# Side-chain chemistry at the interface of a minibinder and a Leuconostoc transcriptional activator

The site on this Leuconostoc transcriptional activator posed a problem of mixed chemistry. Its largely helical surface placed phenylalanine, leucine and isoleucine side chains among acidic, basic and amide groups, so a binder had to cover nonpolar patches while leaving their polar neighbours solvated or paired.

Target sequence: MIMDNSIIRITRNARGISQKKLGDLIGSQSMISRIENNQTSPTDYNLQKICNILNIPIDDYFNAVFGKKKQLINNQIKIRTSILQAR

The starting design was a two-helix minibinder of 68 residues: SEEEEEEEEELELELSEMRQEYQQGLNFVTRFIRRLEARGPLSAADRETLRRARRRRRIFRERLEELA

Predicted complex (target, then binder):
């Protein structure tokens, strides 16, 4: 399973928090780096801590990681339906 | 025609990828909820997190039903 955790990196940078600082608060810098580079998935415990520290509502995380394709696919379906109907 | 068949195949592939993504999200959120419920007494913040996760689980279920 490929999980895109860029929301964590983007939000951490926006808050001005280094990987080292976040890692010191949660576990280790290497853990944060692996999560942000999509090399491992965060545990439920670590995800809650990361989101609390970075002030990310958990629903925003779920939407960013798993929800983005619906809009793109719906647009593609609408475009294709319009092409077929234009006959 | 071959153009219509190719477009239908591409659409089916895209729908299959979308179903896979929502199923992965449903599995992840379901596991997340189960583990949070098992922690014992929940703080107010944990209960809010649980409420949001349960709402997201319902959304993923509904999207999968739309694609069934």
């Amino acid at each position: 399973m490929i999980m895109d955790n860029s929301i964590i990196r983007i939000t951490r940078n926006a808050r001005g928090i280094s990987q080292k600082k976040l890692g010191d608060l949660i576990g280790s810098q290497s853990m944060i780096s692996r999560i942000e580079n999509n090399q491992t998935s965060p545990t439920d415990y670590n995800l809650q801590k990361i989101c609390n520290i970075l002030n990310i509502p958990i629903d925003d995380y779920f939407n960013a990681v798993f929800g983005k394709k619906k809009q793109l696919i719906n647009n593609q379906i609408k475009i294709r339906t319009s092409i077929l109907q234009a006959r | 025609s071959e153009e219509e068949e190719e477009e239908e195949e591409e659409l089916e592939l895209e729908l299959s990828e979308m179903r896979q993504e929502y199923q992965q999200g449903l599995n992840f959120v379901t596991r997340f909820i189960r583990r949070l419920e098992a922690r014992g007494p929940l703080s107010a913040a944990d209960r809010e997190t649980l409420r949001r996760a349960r709402r997201r689980r319902r959304i993923f279920r509904e999207r999968l039903e739309e694609l069934a």

All structures and effects on binding described here were computational predictions, and none was measured in a laboratory. Each mutant was built on, and compared with, the best design up to that point, termed the incumbent.

## Charged edges and the hydrophobic centre

The mutation E7M replaced a glutamate in binder helix 1 that only grazed target R80. It was predicted to be neutral, and the starting design remained the incumbent. The mutant could not be placed reliably on the target, but the marginal original contact suggested that there had been little to lose.

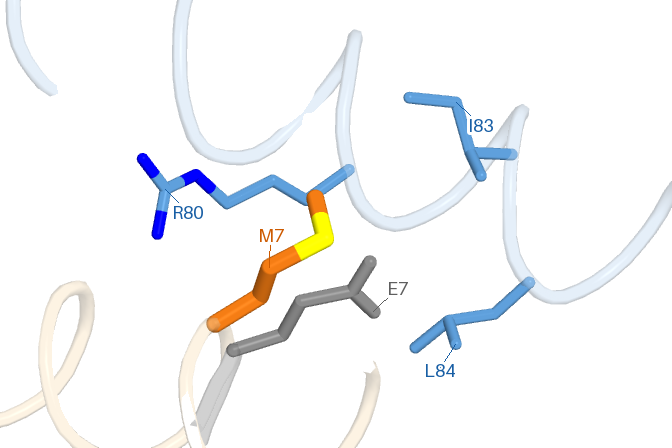
E7M is overlaid on the earlier design's pose, with the old side chain in gray, the new one in orange and target R80, I83 and L84 in blue. In every panel, a dashed line is a polar contact in that particular model; the text goes by what most predictions agree on, which may be fewer bonds.

In helix 2, F60M exchanged a ring that rested against target F66 for a flexible thioether. Predicted binding was essentially unchanged, and the mutation was not kept. Methionine still met F66, although the pose shifted: among other changes, binder E12 paired with target R80 and binder F28 lost target F66. A nonpolar side chain of similar size apparently sufficed here.

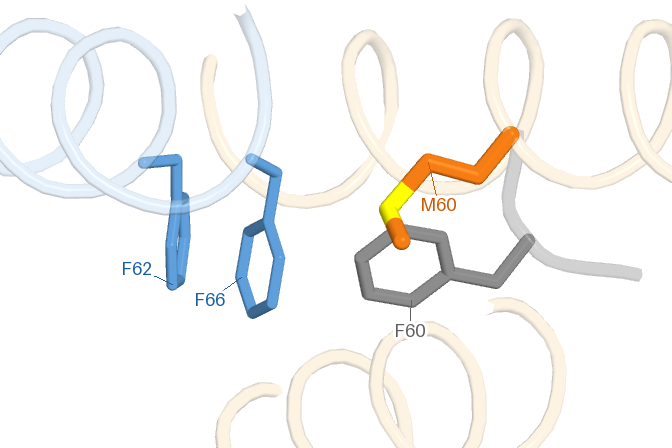
F60M is shown beside target F62 and F66.

F32I altered a helix 1 phenylalanine nestled among target D44, L47, Q48, I58 and F62. The mutant ranked level with the incumbent and was set aside. No dependable pose emerged, so it could only be inferred that another bulky hydrophobic residue might stand in for the ring.

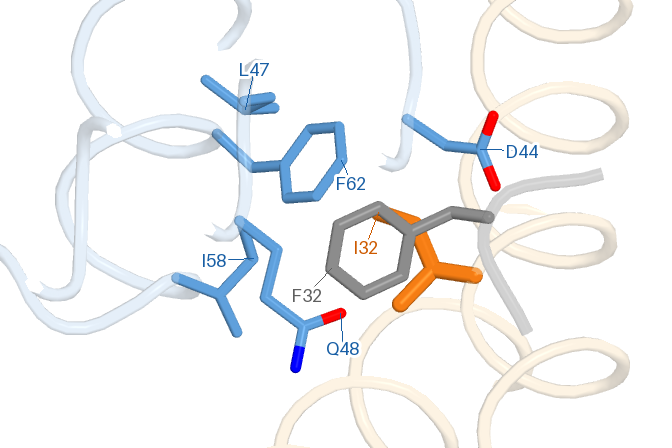
F32I is shown among target D44, L47, Q48, I58 and F62.

R55A truncated a helix 2 arginine that formed a salt bridge with target D59. The prediction was neutral, and R55 stayed. Alanine made no lasting contact, while helix 1 rearranged its contacts around target Q76, I77 and R80. The bridge may have been dispensable because binder R52 and R56 also engaged D59.

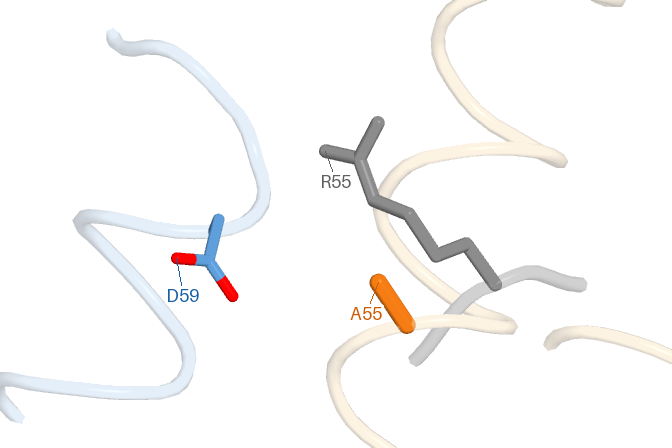
R55A is shown next to target D59.

F32P put proline in place of the ring that contacted target D44, L47, Q48, I58 and F62. This mutant came out behind in the prediction and was discarded. Its pose was uncertain, but proline lacks the amide hydrogen needed for helical hydrogen bonding and offers less nonpolar surface than phenylalanine or isoleucine. Either property could have contributed.

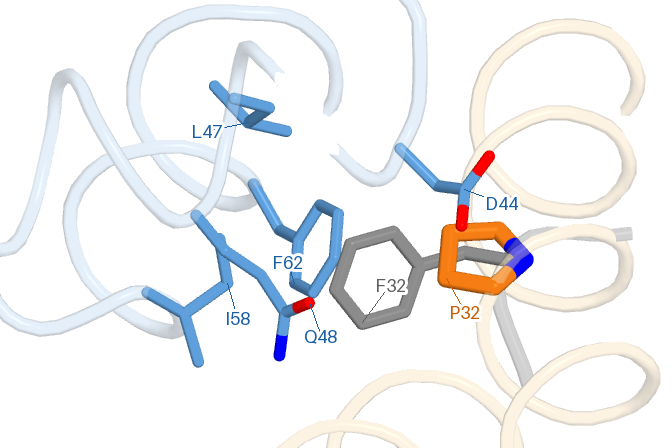
F32P is overlaid on the earlier design's pose among target D44, L47, Q48, I58 and F62.

E10D shortened, by one methylene group, a helix 1 glutamate paired with target R80. It came out neither ahead nor behind in the prediction and was not adopted. Aspartate had no persistent partner, and contacts from binder L11 to target I77 and from binder R39 to target Y45 also lapsed. The ion pair probably contributed little, as is common where water competes for both charges.

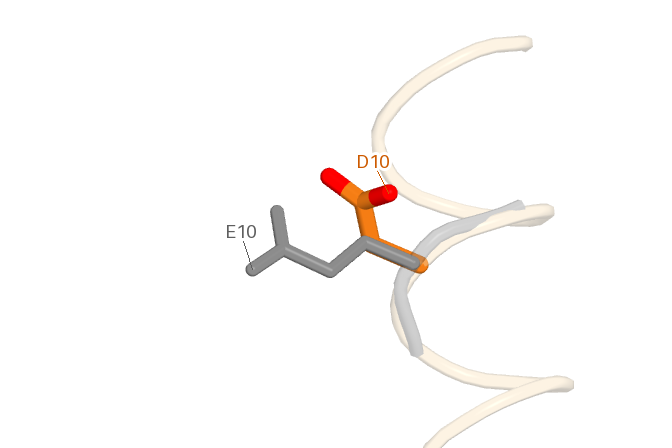
E10D is shown with the old binder overlaid on the new pose and no target residue near enough to draw.

Near the binder's N terminus, E4K reversed the charge of a residue that formed a salt bridge with target R87. The mutation was predicted to be neutral, leaving the incumbent in place. Lysine now lay near the similarly charged R87, and binder L11 lost target I77. Flexible side chains at the end of a helix could plausibly accommodate such repulsion.

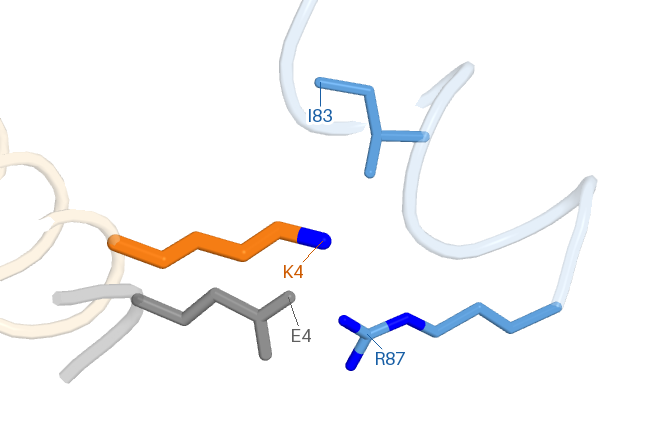
E4K is shown near target I83 and R87, with the old binder overlaid on the new pose.

## The surface around target K70 and I73

M18A removed most of a helix 1 side chain that leaned on target I73. Predicted binding was stronger, and this mutant became the incumbent. Alanine itself made no consistent contact, but binder E14 reached target I77, binder Y22 hydrogen-bonded to the backbone of target Q71, and binder L67 met target N74. The smaller residue may have let the surrounding surfaces settle together differently.

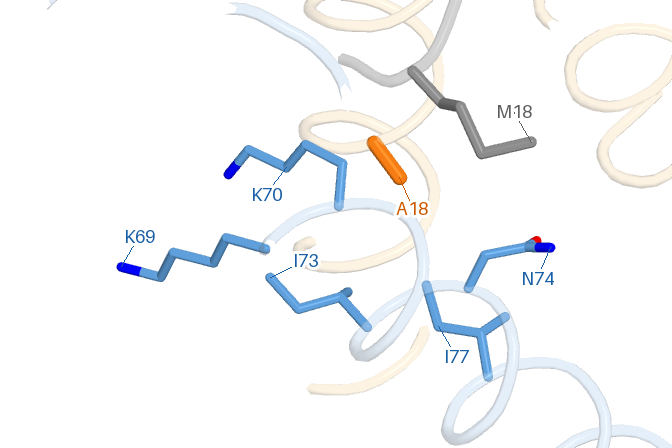
M18A is shown with target K69, K70, I73, N74 and I77.

One helical turn along, Y22E replaced a tyrosine that lay against target K70 and N74 and hydrogen-bonded to the backbone of K70 and Q71. It was predicted to be deleterious, so Y22 was retained. No trustworthy pose was available to explain this. Glutamate, however, lacks both the broad ring and the hydroxyl donor, and probably could not reproduce those interactions.

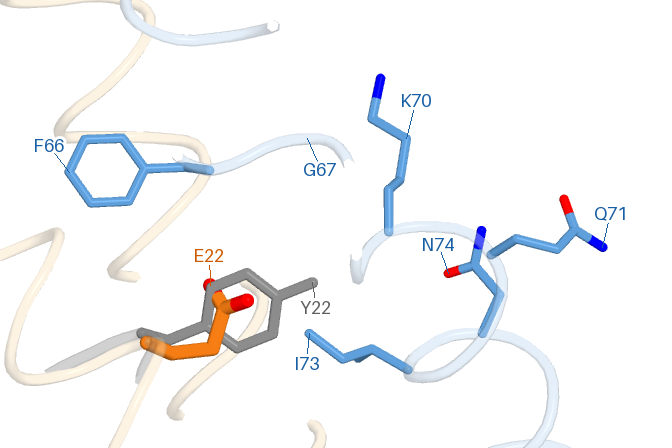
Y22E is shown with target F66, G67, K70, Q71, I73 and N74.

R63W introduced tryptophan in helix 2, where the incumbent's arginine touched and hydrogen-bonded to target Q71. The mutant came out far ahead in the prediction, making M18A+R63W the incumbent. The indole lay against target G67 and K70. Glycine leaves the backbone accessible and lysine has a long aliphatic stem, which together likely offered a good seat for a flat ring.

Helix 1 adjusted as well. Binder L11 moved from target I77 to Q76, binder A18 met target I73, and binder E17 paired with target K69, while binder E14 and E21 lost their packing with target I77 and K70, respectively.

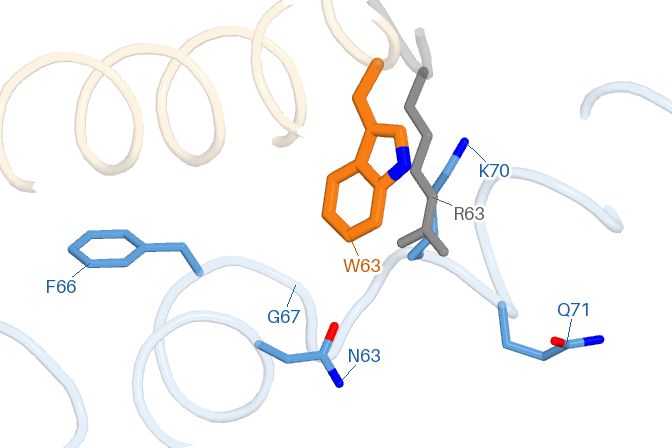
R63W is shown with target N63, F66, G67, K70 and Q71.

A18F placed a large ring where the binder's alanine now touched target I73. The ranking hardly moved, and alanine was kept. Phenylalanine contacted target K69 and I73, and helix 1 gained packing with target I79, R80 and I83, but the bridge from binder E17 to target K69 disappeared. Gains and losses may have cancelled. Since this ring was tolerated, albeit in a design that now carried W63, size alone did not explain the earlier preference for alanine over methionine.

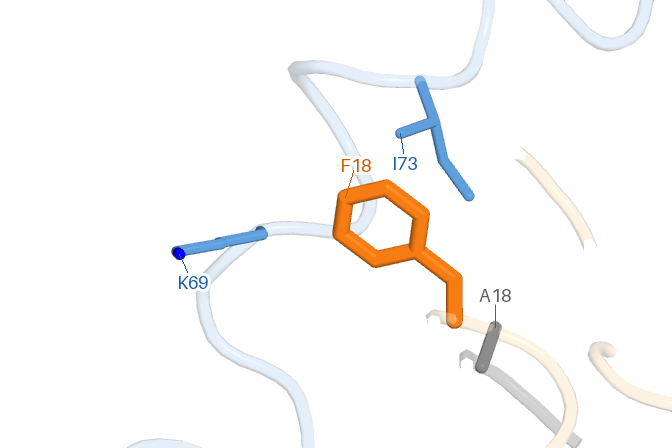
A18F is shown beside target K69 and I73.

## Target F62 and F66 and the flanking aspartates

The double mutant F28R+A45Q changed both helices. Binder F28 had sat among target M3, L47, F62 and F66, whereas binder A45 had no regular partner. Predicted binding was much stronger, and both mutations entered the incumbent.

Binder R28 still lay along target F62 and F66, and it added a salt bridge to target D44 and a hydrogen bond to the backbone of target P42. Arginine seemed suited to this boundary, with a stem to cover nonpolar surface and a charged tip to reach polar groups. Binder Q45 touched and hydrogen-bonded to target N52. Farther away, helix 1 gained contacts with target Q76, I79 and I83 and lost its bridge to target K69. Neither mutation was tried alone, so the gain could not be assigned to either.

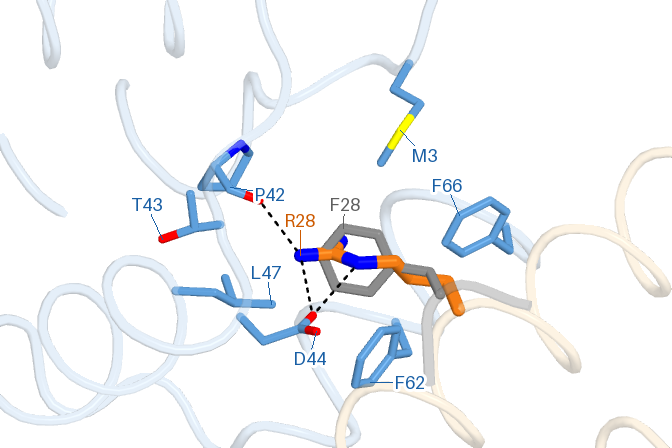
F28R is shown with target M3, P42, T43, D44, L47, F62 and F66.

R56N shortened a helix 2 arginine that stretched across target D59, F62 and N63 and hydrogen-bonded to N63. The mutant ranked lower and was dropped. Asparagine preserved the D59 contact and the hydrogen bond but no longer reached F62. Helix 1 also lost contacts with target I79, I83 and R87, while gaining others with K69 and I73. Insufficient reach toward F62 was a plausible cause of the decline.

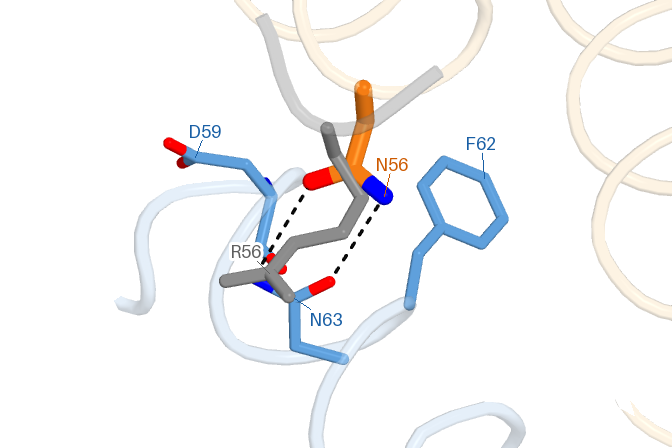
R56N is shown beside target D59, F62 and N63.

F32A+L36I combined two mutations in helix 1. Binder F32 still occupied the patch formed by target D44, L47, Q48, I58 and F62, while binder L36 merely brushed Q48. The pair was predicted to be strongly deleterious and was rejected. The complex could not be modelled with confidence. Removing the ring probably left the hydrophobic patch uncovered, although an effect of the β-branched isoleucine at position 36 could not be excluded.

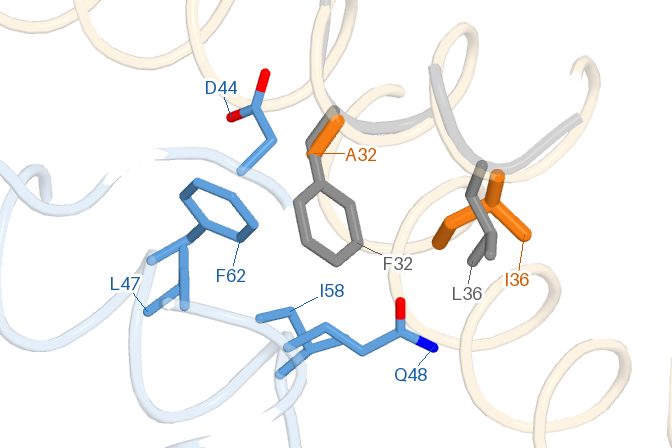
F32A+L36I is overlaid on the earlier design's pose among target D44, L47, Q48, I58 and F62.

R56P substituted proline for the binder arginine spanning target D59, F62 and N63. Predicted binding was much weaker, and the incumbent stood. Proline still touched D59 and F62, but distant helix 1 contacts with target Q76, I79 and I83 were lost. The local contacts did not account for so large a decline, which more likely reflected distortion of helix 2.

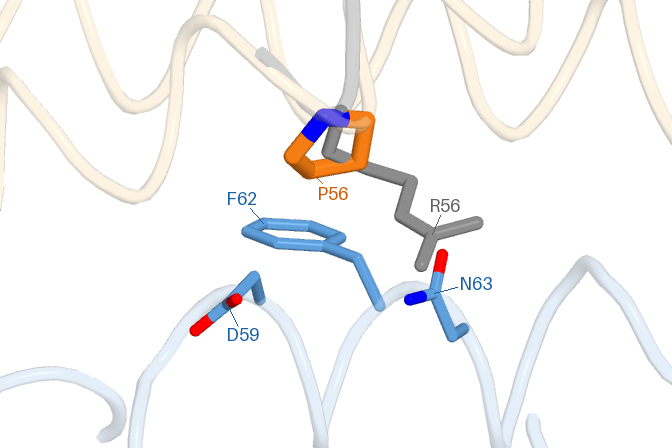
R56P is shown with target D59, F62 and N63.

E21K reversed the charge of a helix 1 residue lying against target F66. It was predicted to be neutral and was not carried forward. Lysine maintained the same contact, suggesting that the methylene groups common to both side chains mattered more than the terminal charge.

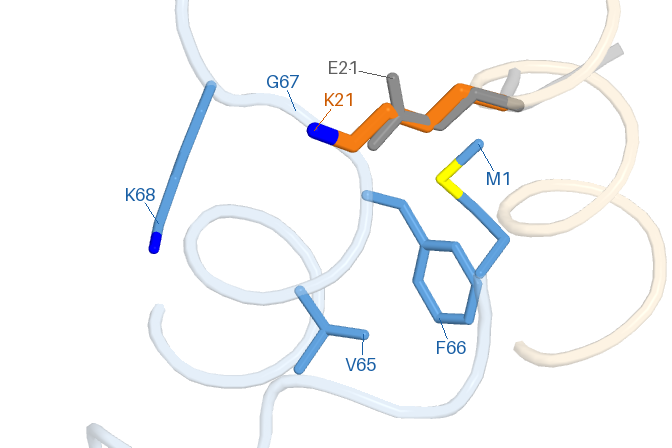
E21K is shown with target M1, V65, F66, G67 and K68.

R56Q placed an uncharged amide where the binder's arginine contacted target D59, F62 and N63. The mutant ranked about level with the incumbent, which was retained. Glutamine reached D59 and F62 but gave up N63. Taken with the asparagine and proline mutants, this suggested that reaching F62 from an intact helix mattered more than the positive charge or the hydrogen bond to N63.

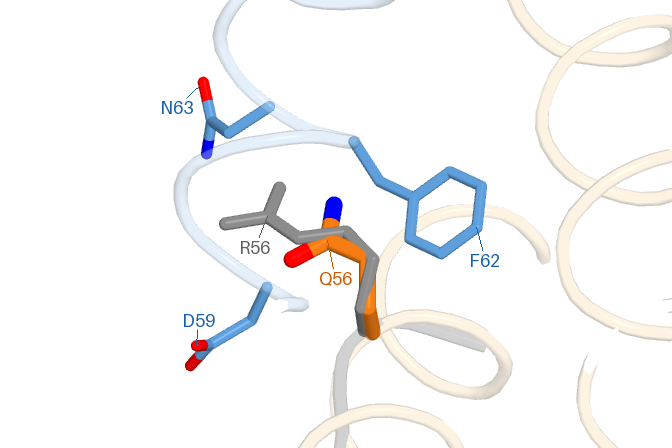
R56Q is shown next to target D59, F62 and N63.

## The interface as a whole

The best design was M18A+F28R+A45Q+R63W, which ranked far higher than the starting design and had a confidently predicted interface.

Its sequence was: SEEEEEEEEELELELSEARQEYQQGLNRVTRFIRRLEARGPLSAQDRETLRRARRRRRIFREWLEELA

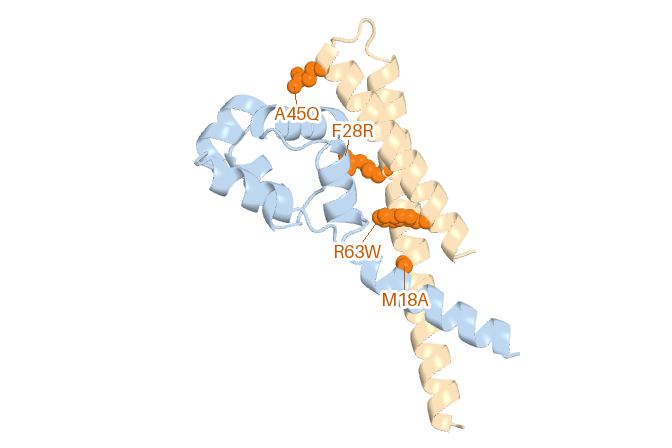
The final complex is shown with the target in pale blue, the binder in pale orange and the side chains that differ from the start as orange spheres.

At the centre of the site, the predictions favored a bulky hydrophobic residue at binder position 32, against target L47, I58 and F62. They also favored a helix-compatible side chain at position 56 long enough to reach target F62, either arginine or glutamine, while position 60 accepted phenylalanine or methionine. Around target G67 and K70, the preferred binder residues were the aromatic Y22 and W63. Nearby, alanine was preferred to methionine at position 18, although phenylalanine served about as well as alanine. At the polar margins, binder R28 and Q45 were favored as a pair, with arginine extending from the target's phenylalanines to its D44 and glutamine meeting its N52.

Individual charges at binder positions 4, 7, 10, 21 and 55 had little predicted influence in the substitutions tried. The changes to avoid, according to the predictions, were proline at helical positions 32 and 56, the short amide asparagine at 56, glutamate in place of Y22, and truncation of F32 to alanine, at least alongside L36I.